Redesigning a minibinder against a MarR family regulator

The target is a MarR family transcriptional regulator from Actinomycetota: MRNEPEPNWLDDEEMDAWIQVAILLSRLPHALDAQLLRDAQLTHFEYEVLASLSEAPDRTLRMSTLAELANGSLSRLSHVVTRLEKREWVQRRPCPEDGRYTNASLTGAGWDKVVETAPGYAANVRELVVDRLSRAQLRQLAAIGRRINGIPPGSRQPTAYRSSTTPDSKARD

The starting design is a 65-residue minibinder: SKQLEKFLEVYLQFVEDFLERVRDVPNNPAFDEEDVKYIIEEKFERFGFVDRIFFEIFEQLEKKQ

Folding the sequences together gives this model.
């Protein structure tokens, strides 16, 4: 009957931390979506796809790379990309080096949509998170996030608000 | 308890936010019926995921009282 060990329950301090994470999981996605739907007629996931392409070399990524934004679900990503193609913001084409793979590229109109949308998105992120924190808390939040996500210090992350202080952005344009 | 009551208020706000999105997405003229279907499915999947987390927290908080 009792061959299974007792769960290693969270203590009070651990539970409080986990509750704060759970609250963020419930509130943040909704607030990010709400602003983008209201101001740009985009879901947050659609904006992340457009923004990731805007930061990519030649504004192009493989669909499999983009699928990382959707936890590896190519089906979910493909639907979103189809919608963005219908609006002429994204194009799909076979990868020139290996035709078994498909690339997604940001169009000029898609670039204009990112440029138009990014300031409002940044202002919303600032209001929801950034402006509520001290500089020390921001540094700790970034360090905590990297540690939980298993991201080594100094790794590049493909985000629209990522710092461009690394030399890999020299070939943009 | 006070912690449990505060967490319940958060959960109720999460439910209200979800219901708002279920109503608002179909009324957005930028989305056709197929778009609405996919967006709503995503919202239900996300709701279910977070709801399970909240349920597990409620259970553990109940045991501590």
């Amino acid at each position: 009957m009792r061959n299974e060990p007792e769960p290693n329950w969270l203590d009070d301090e651990e539970m409080d931390a986990w509750i704060q994470v759970a609250i963020l999981l419930s509130r943040l996605p909704h607030a990010l979506d709400a602003q983008l739907l209201r101001d740009a007629q985009l879901t947050h996931f659609e904006y992340e796809v457009l923004a990731s392409l805007s930061e990519a070399p030649d504004r192009t990524l493989r669909m499999s790379t983009l699928a990382e934004l959707a936890n590896g679900s190519l089906s979910r990503l493909s639907h979103v990309v189809t919608r963005l193609e219908k609006r002429e913001w994204v194009q799909r084409r076979p990868c020139p080096e290996d035709g078994r793979y498909t690339n997604a590229s940001l169009t000029g109109a898609g670039w204009d949509k990112v440029v138009e949308t990014a300031p409002g998105y940044a202002a919303n992120v600032r209001e929801l998170v950034v402006d509520r924190l001290s500089r020390a808390q921001l540094r700790q939040l970034a360090a905590i996030g990297r540690r939980i996500n298993g991201i080594p210090p100094g790794s590049r992350q493909p985000t629209a608000y990522r710092s461009s202080t690394t030399p890999d952005s020299k070939a943009r344009d | 308890s006070k912690q449990l009551e505060k967490f319940l208020e958060v959960y109720l706000q999460f439910v209200e936010d979800f219901l708002e999105r279920v109503r608002d997405v179909p009324n957005n003229p930028a989305f056709d019926e197929e778009d609405v279907k996919y967006i709503i499915e995503e919202k239900f999947e996300r709701f279910g995921f977070v709801d399970r987390i909240f349920f597990e927290i409620f259970e553990q908080l109940e045991k501590k009282q």

The site is mostly helical. The binder's two helices cover a largely hydrophobic stretch of the target from Trp18 to Ser26 and continue past its His30, Asp33 and Leu37. The binder's connecting loop and the start of its second helix meet the target's Gln41 and a basic patch including Arg76, Arg83 and Lys86. All structures and binding outcomes here are computational estimates, and none has been measured.

Carrying Phe7His, Phe14Gln and Glu20Arg, the first candidate's complex is predicted to be less stable than the starting one. In helix 1, Phe7 and Phe14 originally rest on the target's Ile19 and Ser26, while Glu20 has no steady partner. The variant cannot be placed reliably. Losing two aromatic rings may matter, but the three effects cannot be separated.

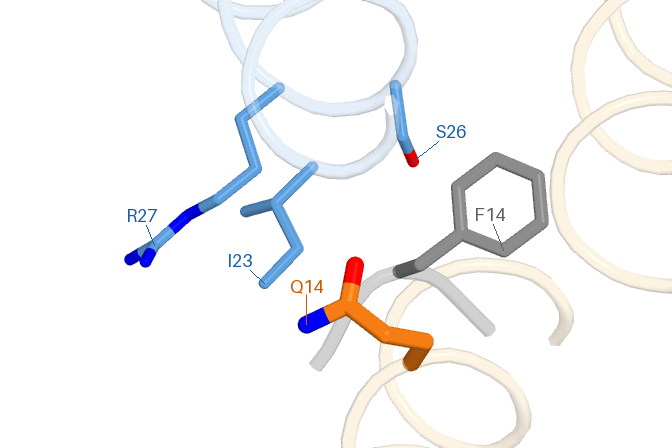
Phe14Gln beside the target's Ile23, Ser26 and Arg27, with the old side chain gray, the new one orange and target residues blue. The close-ups each come from a single predicted structure, whose polar contacts are dashed; the description keeps to bonds found in a majority of the models.

Asp17Tyr is unfavorable in the prediction. Both side chains lie against the target's His30, so the larger ring finds no new partner. Small packing gains elsewhere leave the decline unexplained.

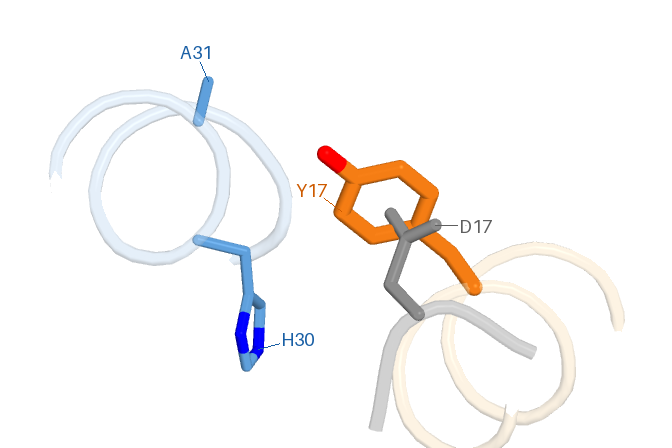
Asp17Tyr with the target's His30 and Ala31.

In this binder, Val25Ile boosts predicted binding. Valine in helix 1 makes no consistent contact, whereas isoleucine, one carbon longer, reaches the target's Leu37. That hydrophobic contact probably accounts for the gain, and this becomes the best design so far.

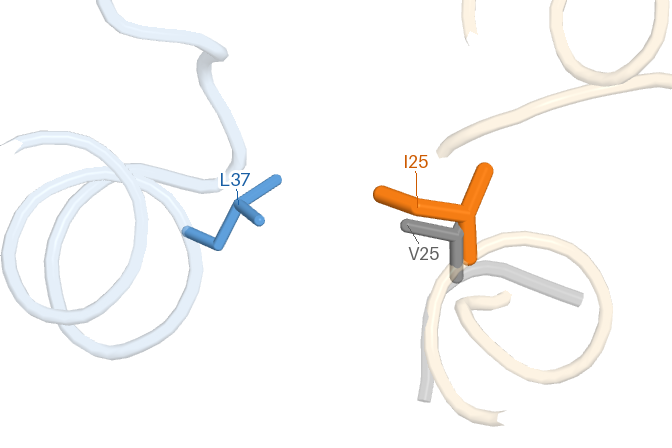
Val25Ile with the target's Leu37.

The model suggests that Phe14Leu, Ala30Glu and Lys64Met loosen binding greatly against the best design so far. Leu14 touches the target's Ser26 and now Arg27, and Glu30 stays on its Gln41. Near the binder's C-terminus, Met64 trades a salt bridge to the target's Asp12 for packing on Trp9. The binder's Ile25 also loses Leu37, and its Arg46 approaches the target's like-charged Arg76, so the damage looks distributed.

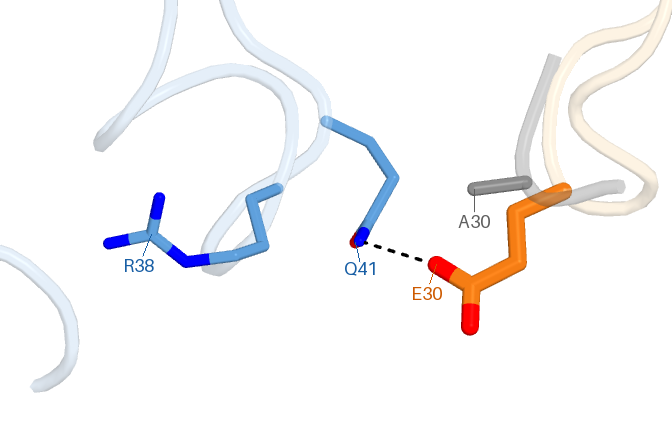
Ala30Glu near the target's Arg38 and Gln41, with the old binder laid onto the new pose.

With Gln13Glu, the modeled complex appears less stable. The helix 1 glutamine has no regular partner, and glutamate forms a salt bridge with the target's Arg27. The contacts do not explain the loss, though an exposed ion pair often barely repays the cost of shedding water.

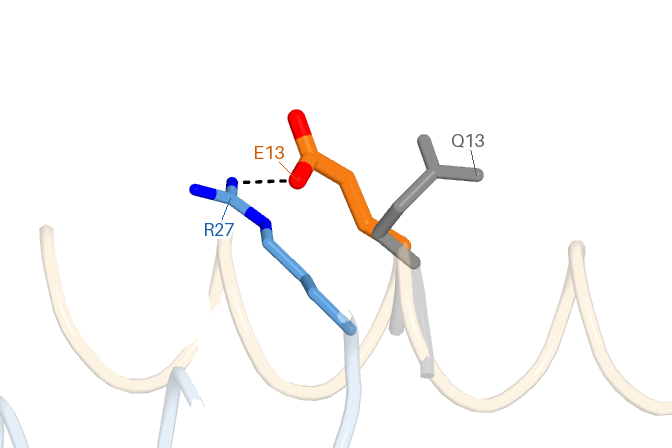
Gln13Glu with the target's Arg27.

Asp35Glu is computed to be unfavorable. Early in helix 2, aspartate pairs with both Arg83 and Lys86 of the target. The longer glutamate still lies against Arg83 but pairs with Arg87 instead. The shorter reach seems to suit this basic cluster better.

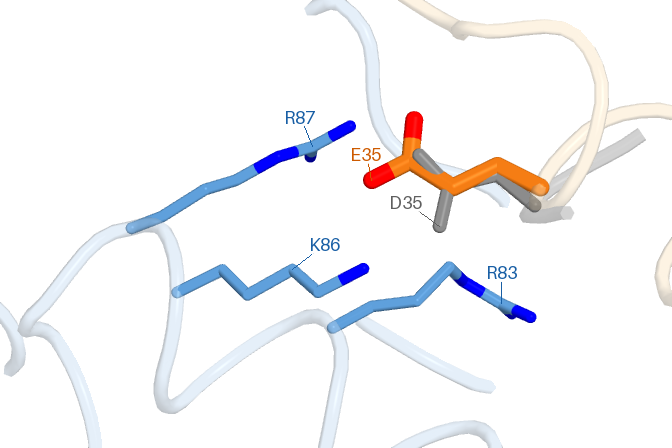
Asp35Glu among the target's Arg83, Lys86 and Arg87.

Asp24Met reduces predicted binding. Aspartate has no lasting contact from this helix 1 position, while methionine reaches the target's Ala34 and Arg38. However, the binder's Glu45 loses its salt bridge to the target's Arg76, and its Phe54 leaves Ala22. In this background, those distant losses may outweigh the local gain.

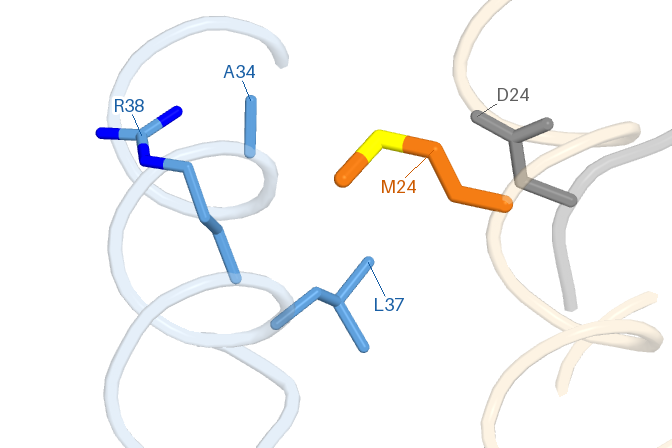
Asp24Met with the target's Ala34, Leu37 and Arg38.

The model indicates that Val10Ser, Asp17Asn and Ala30Ile loosen binding sharply. The original residues touch the target's Ile23, His30 and Gln41, respectively, and the variant has no dependable pose. A polar serine facing Ile23 is one suspect, but no mutation is isolated.

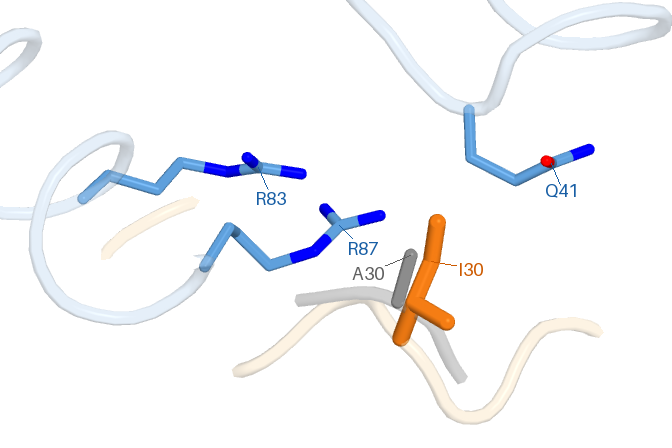
Ala30Ile near the target's Gln41, Arg83 and Arg87, with the variant laid onto the earlier design's pose.

Carrying Ile25Tyr, Ala30Tyr and Tyr38His, the complex is predicted to be far less stable. The replaced side chains sit on the target's Leu37, Gln41 and His79. The new placement is too uncertain to read, although two bulky rings in and near the binder's loop could crowd it.

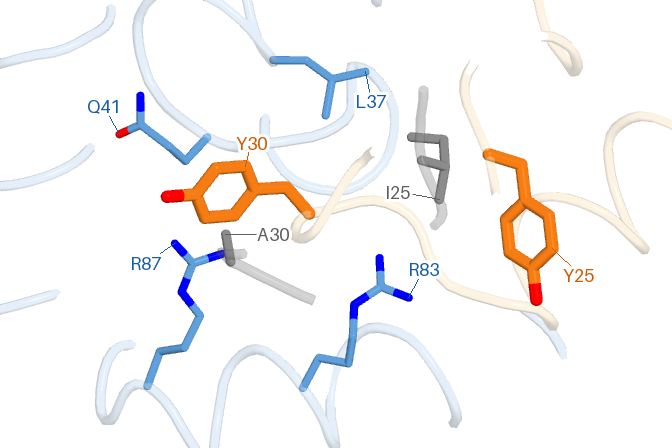
Ala30Tyr and Ile25Tyr near the target's Leu37, Gln41, Arg83 and Arg87.

Phe14Tyr comes out unfavorable in the calculation. The ring stays on the target's Ser26, but its added hydroxyl gains no hydrogen bond to the target. The binder's distant Glu45 loses its pairing with Arg76, though the cause of the decline is unclear.

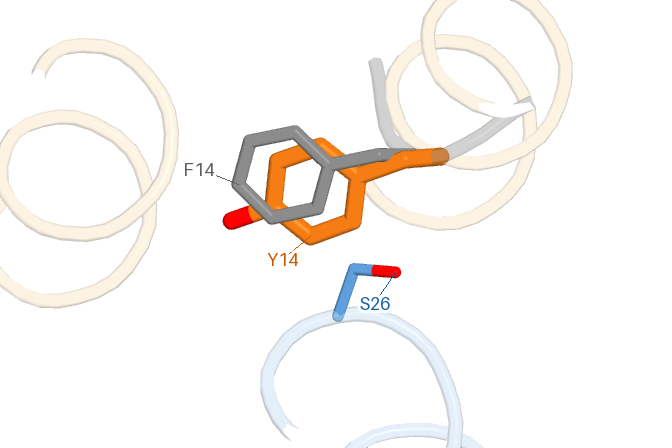
Phe14Tyr with the target's Ser26.

Together, Glu20Asp, Ile25Leu and Phe31Met greatly reduce predicted binding. Beforehand, Glu20 grazes the target's His30, Ile25 meets its Leu37, and the loop's Phe31 lies between Leu37 and Arg83. Afterward, no trustworthy pose emerges. These mutations look conservative, but two of them reshape the binder's packing around Leu37, which may be sensitive to shape.

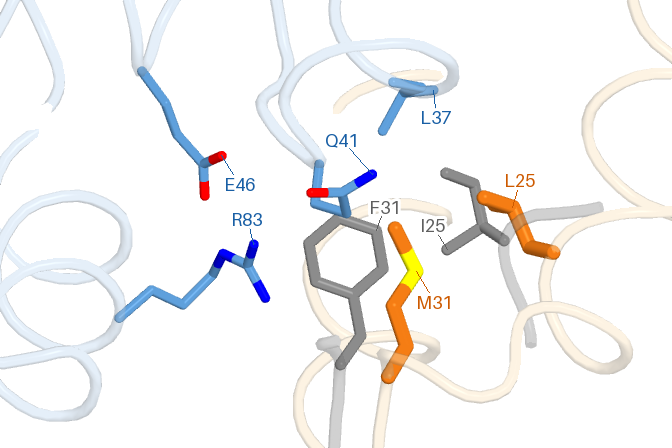
Phe31Met and Ile25Leu near the target's Leu37, Gln41, Glu46 and Arg83.

The modeled complex suggests that Arg21His, Phe31Asp and Tyr38Thr loosen binding. Arg21 in helix 1 hydrogen-bonds to the target's His30 and touches Leu37, whereas His21 bonds to Asp33 and lies against His30. Thr38 keeps the target's His79, but Asp31 only brushes its Arg83. Binder positions 21, 25 and 31 all let go of Leu37, a plausible reason for the decline.

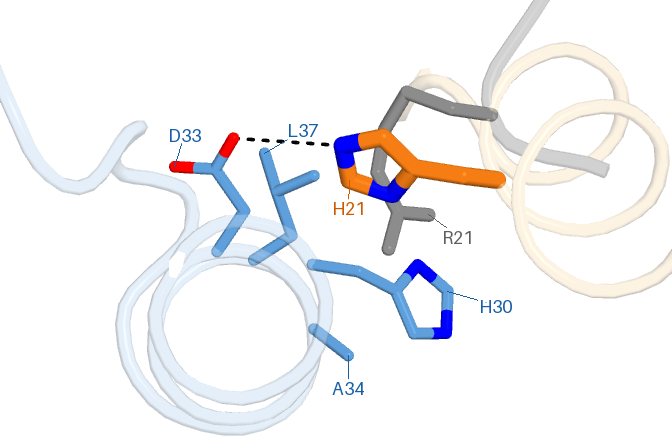
Arg21His with the target's His30, Asp33, Ala34 and Leu37.

With Phe14His, Asp17Asn and Arg21Leu, the complex is predicted to be more stable. His14 keeps a ring against the target's Ser26 and adds a hydrogen bond to it. Asn17 stays on the target's His30, while Leu21 gives up arginine's hydrogen bond and only skims His30 and Leu37. The bond to Ser26 is an attractive explanation, but the credit belongs to the set. All three carry forward, even though Glu45 again loses the target's Arg76.

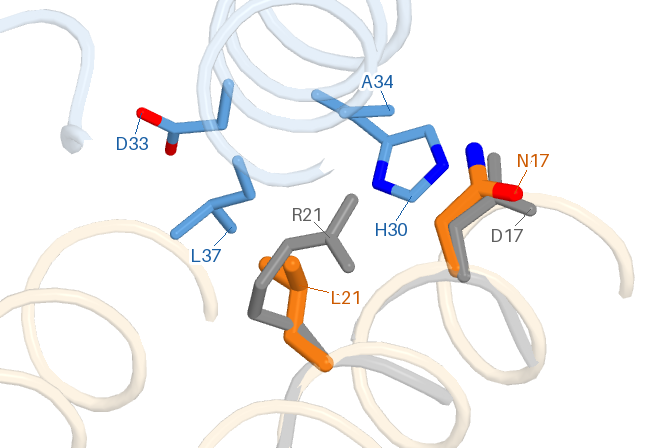
Arg21Leu and Asp17Asn with the target's His30, Asp33, Ala34 and Leu37.

Leu12Glu, Tyr38Gln and Gln60Glu have essentially no predicted effect. Binder position 12 stays clear of the target. In helix 2, Gln38 keeps the target's His79 and adds a hydrogen bond to Arg83, and Glu60 adds Trp9 to its Met15 contact. The binder's Glu42 loses a salt bridge to Arg76, perhaps offsetting these gains. The set is not kept.

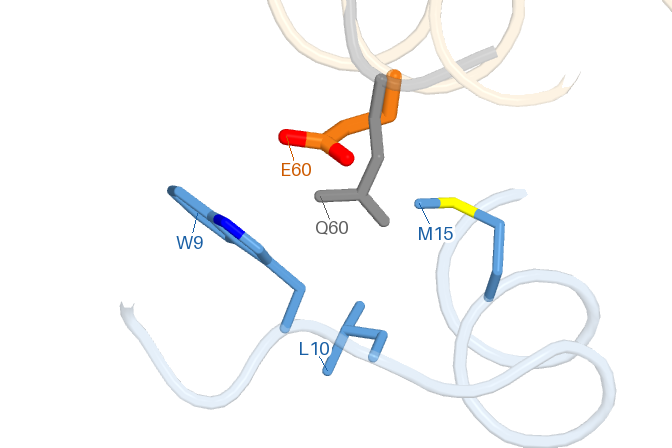
Gln60Glu with the target's Trp9, Leu10 and Met15.

In this binder, Val10Thr, Phe54Tyr and Ile57Ser cut predicted binding severely. Thr10 still meets the target's Ile23. In helix 2, however, Tyr54 only grazes the Ala22 and Ser26 that phenylalanine covered, and Ser57 swaps packing on the target's Trp18 and Ile19 for a hydrogen bond to Trp18. Each mutation adds a hydroxyl facing a largely nonpolar surface, probably a poor exchange.

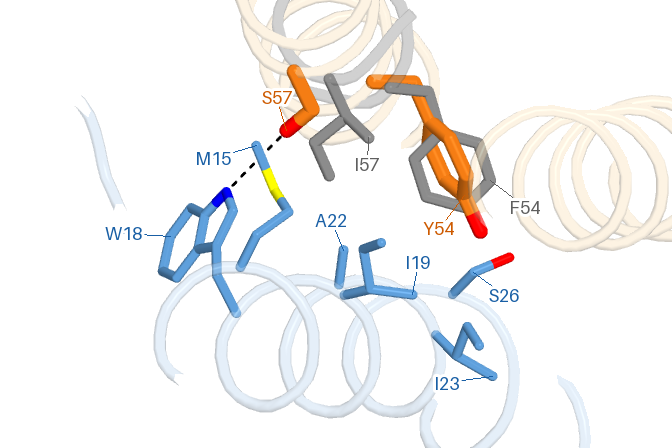
Ile57Ser and Phe54Tyr along the target's Trp18, Ile19, Ala22, Ile23 and Ser26.

The model suggests that Asp24Met, Phe31Tyr and Gln60Glu tighten binding over the best design so far. Where aspartate had no steady contact, Met24 spans the target's Ala34, Leu37 and Arg38. Tyr31 leaves Leu37, settles against the target's Glu46 and Arg83, and hydrogen-bonds to Glu46 and the Thr43 backbone. Glu60 again adds Trp9, and the binder's Asn28 bonds to the target's Gln41 backbone. Since Asp24Met was unfavorable alone and Gln60Glu belonged to a neutral set, Tyr31 is a tempting explanation, but it is never tested alone and the background has changed. All three are kept.

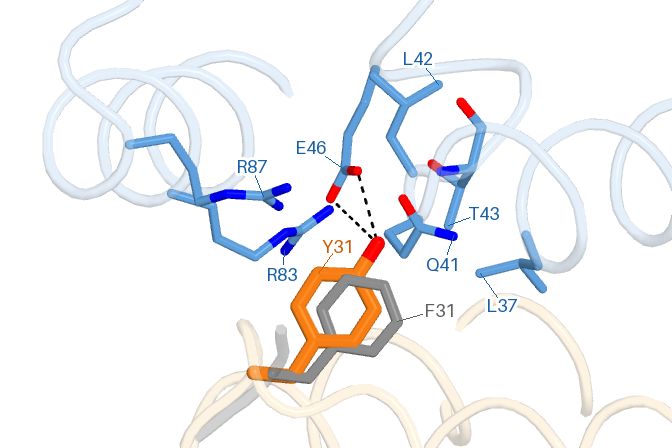
Phe31Tyr with the target's Leu37, Thr43, Glu46 and Arg83.

Carrying Tyr38Gln, Lys43His and Lys63Ala, the modeled complex appears about as stable as the best design so far. Gln38 again retains the target's His79 and bonds to Arg83. His43 replaces a salt bridge to the target's Asp33 with a hydrogen bond and packing, and Ala63 drops a marginal touch on its Trp9. These look like even trades, and none is kept.

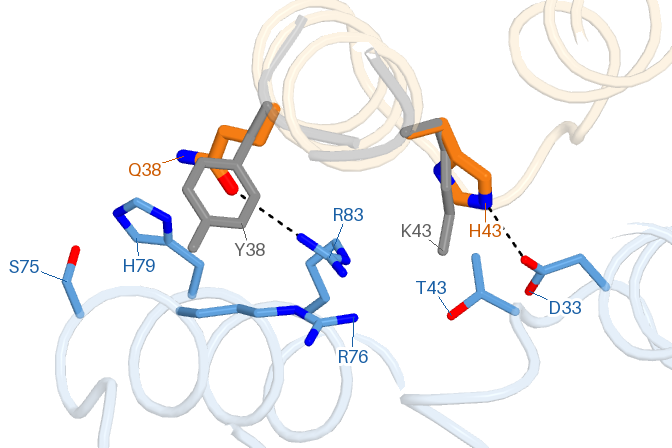
Tyr38Gln and Lys43His with the target's Asp33, His79 and Arg83.

The best design overall combines Phe14His, Asp17Asn, Arg21Leu, Asp24Met, Val25Ile, Phe31Tyr and Gln60Glu. Its modeled interface is confident, and it is predicted to bind far better than the start: SKQLEKFLEVYLQHVENFLELVRMIPNNPAYDEEDVKYIIEEKFERFGFVDRIFFEIFEELEKKQ

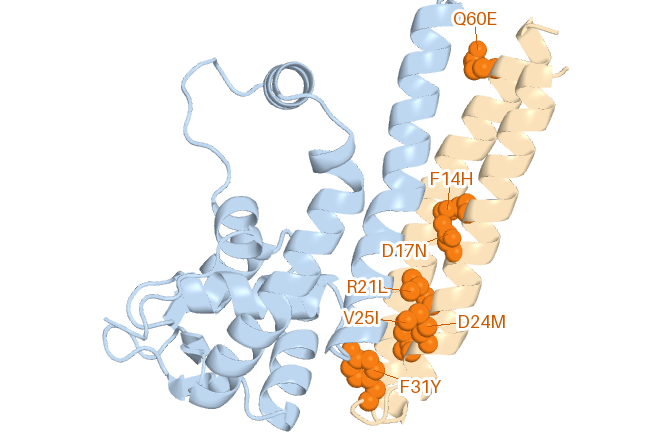
The final complex, with the target pale blue, the binder pale orange and side chains that differ from the start as orange spheres.

For this target, the predictions favor hydrophobic side chains at binder positions 7, 10, 50, 53, 54 and 57, covering the target from Trp18 to Ser26. They also favor nonpolar packing on its Leu37, where Ile25 is the one gain shown in isolation and Met24 appears to depend on context. Polar groups fit where they find a partner, as in the binder's His14 on Ser26 and Tyr31 on Thr43 and Glu46, though both arrived with other mutations. The binder's short Asp35 suits the target's basic patch, its Lys43 and Arg46 pair with Asp33, and its Lys64 pairs with Asp12. Binder position 38 seems to accept tyrosine or glutamine against His79.

The predictions argue against making the hydrophobic face more polar, stripping the packing from the target's Leu37, placing tyrosine at binder positions 14 or 17, and lengthening Asp35. They also show that a new salt bridge, such as the one from binder position 13, need not improve a design.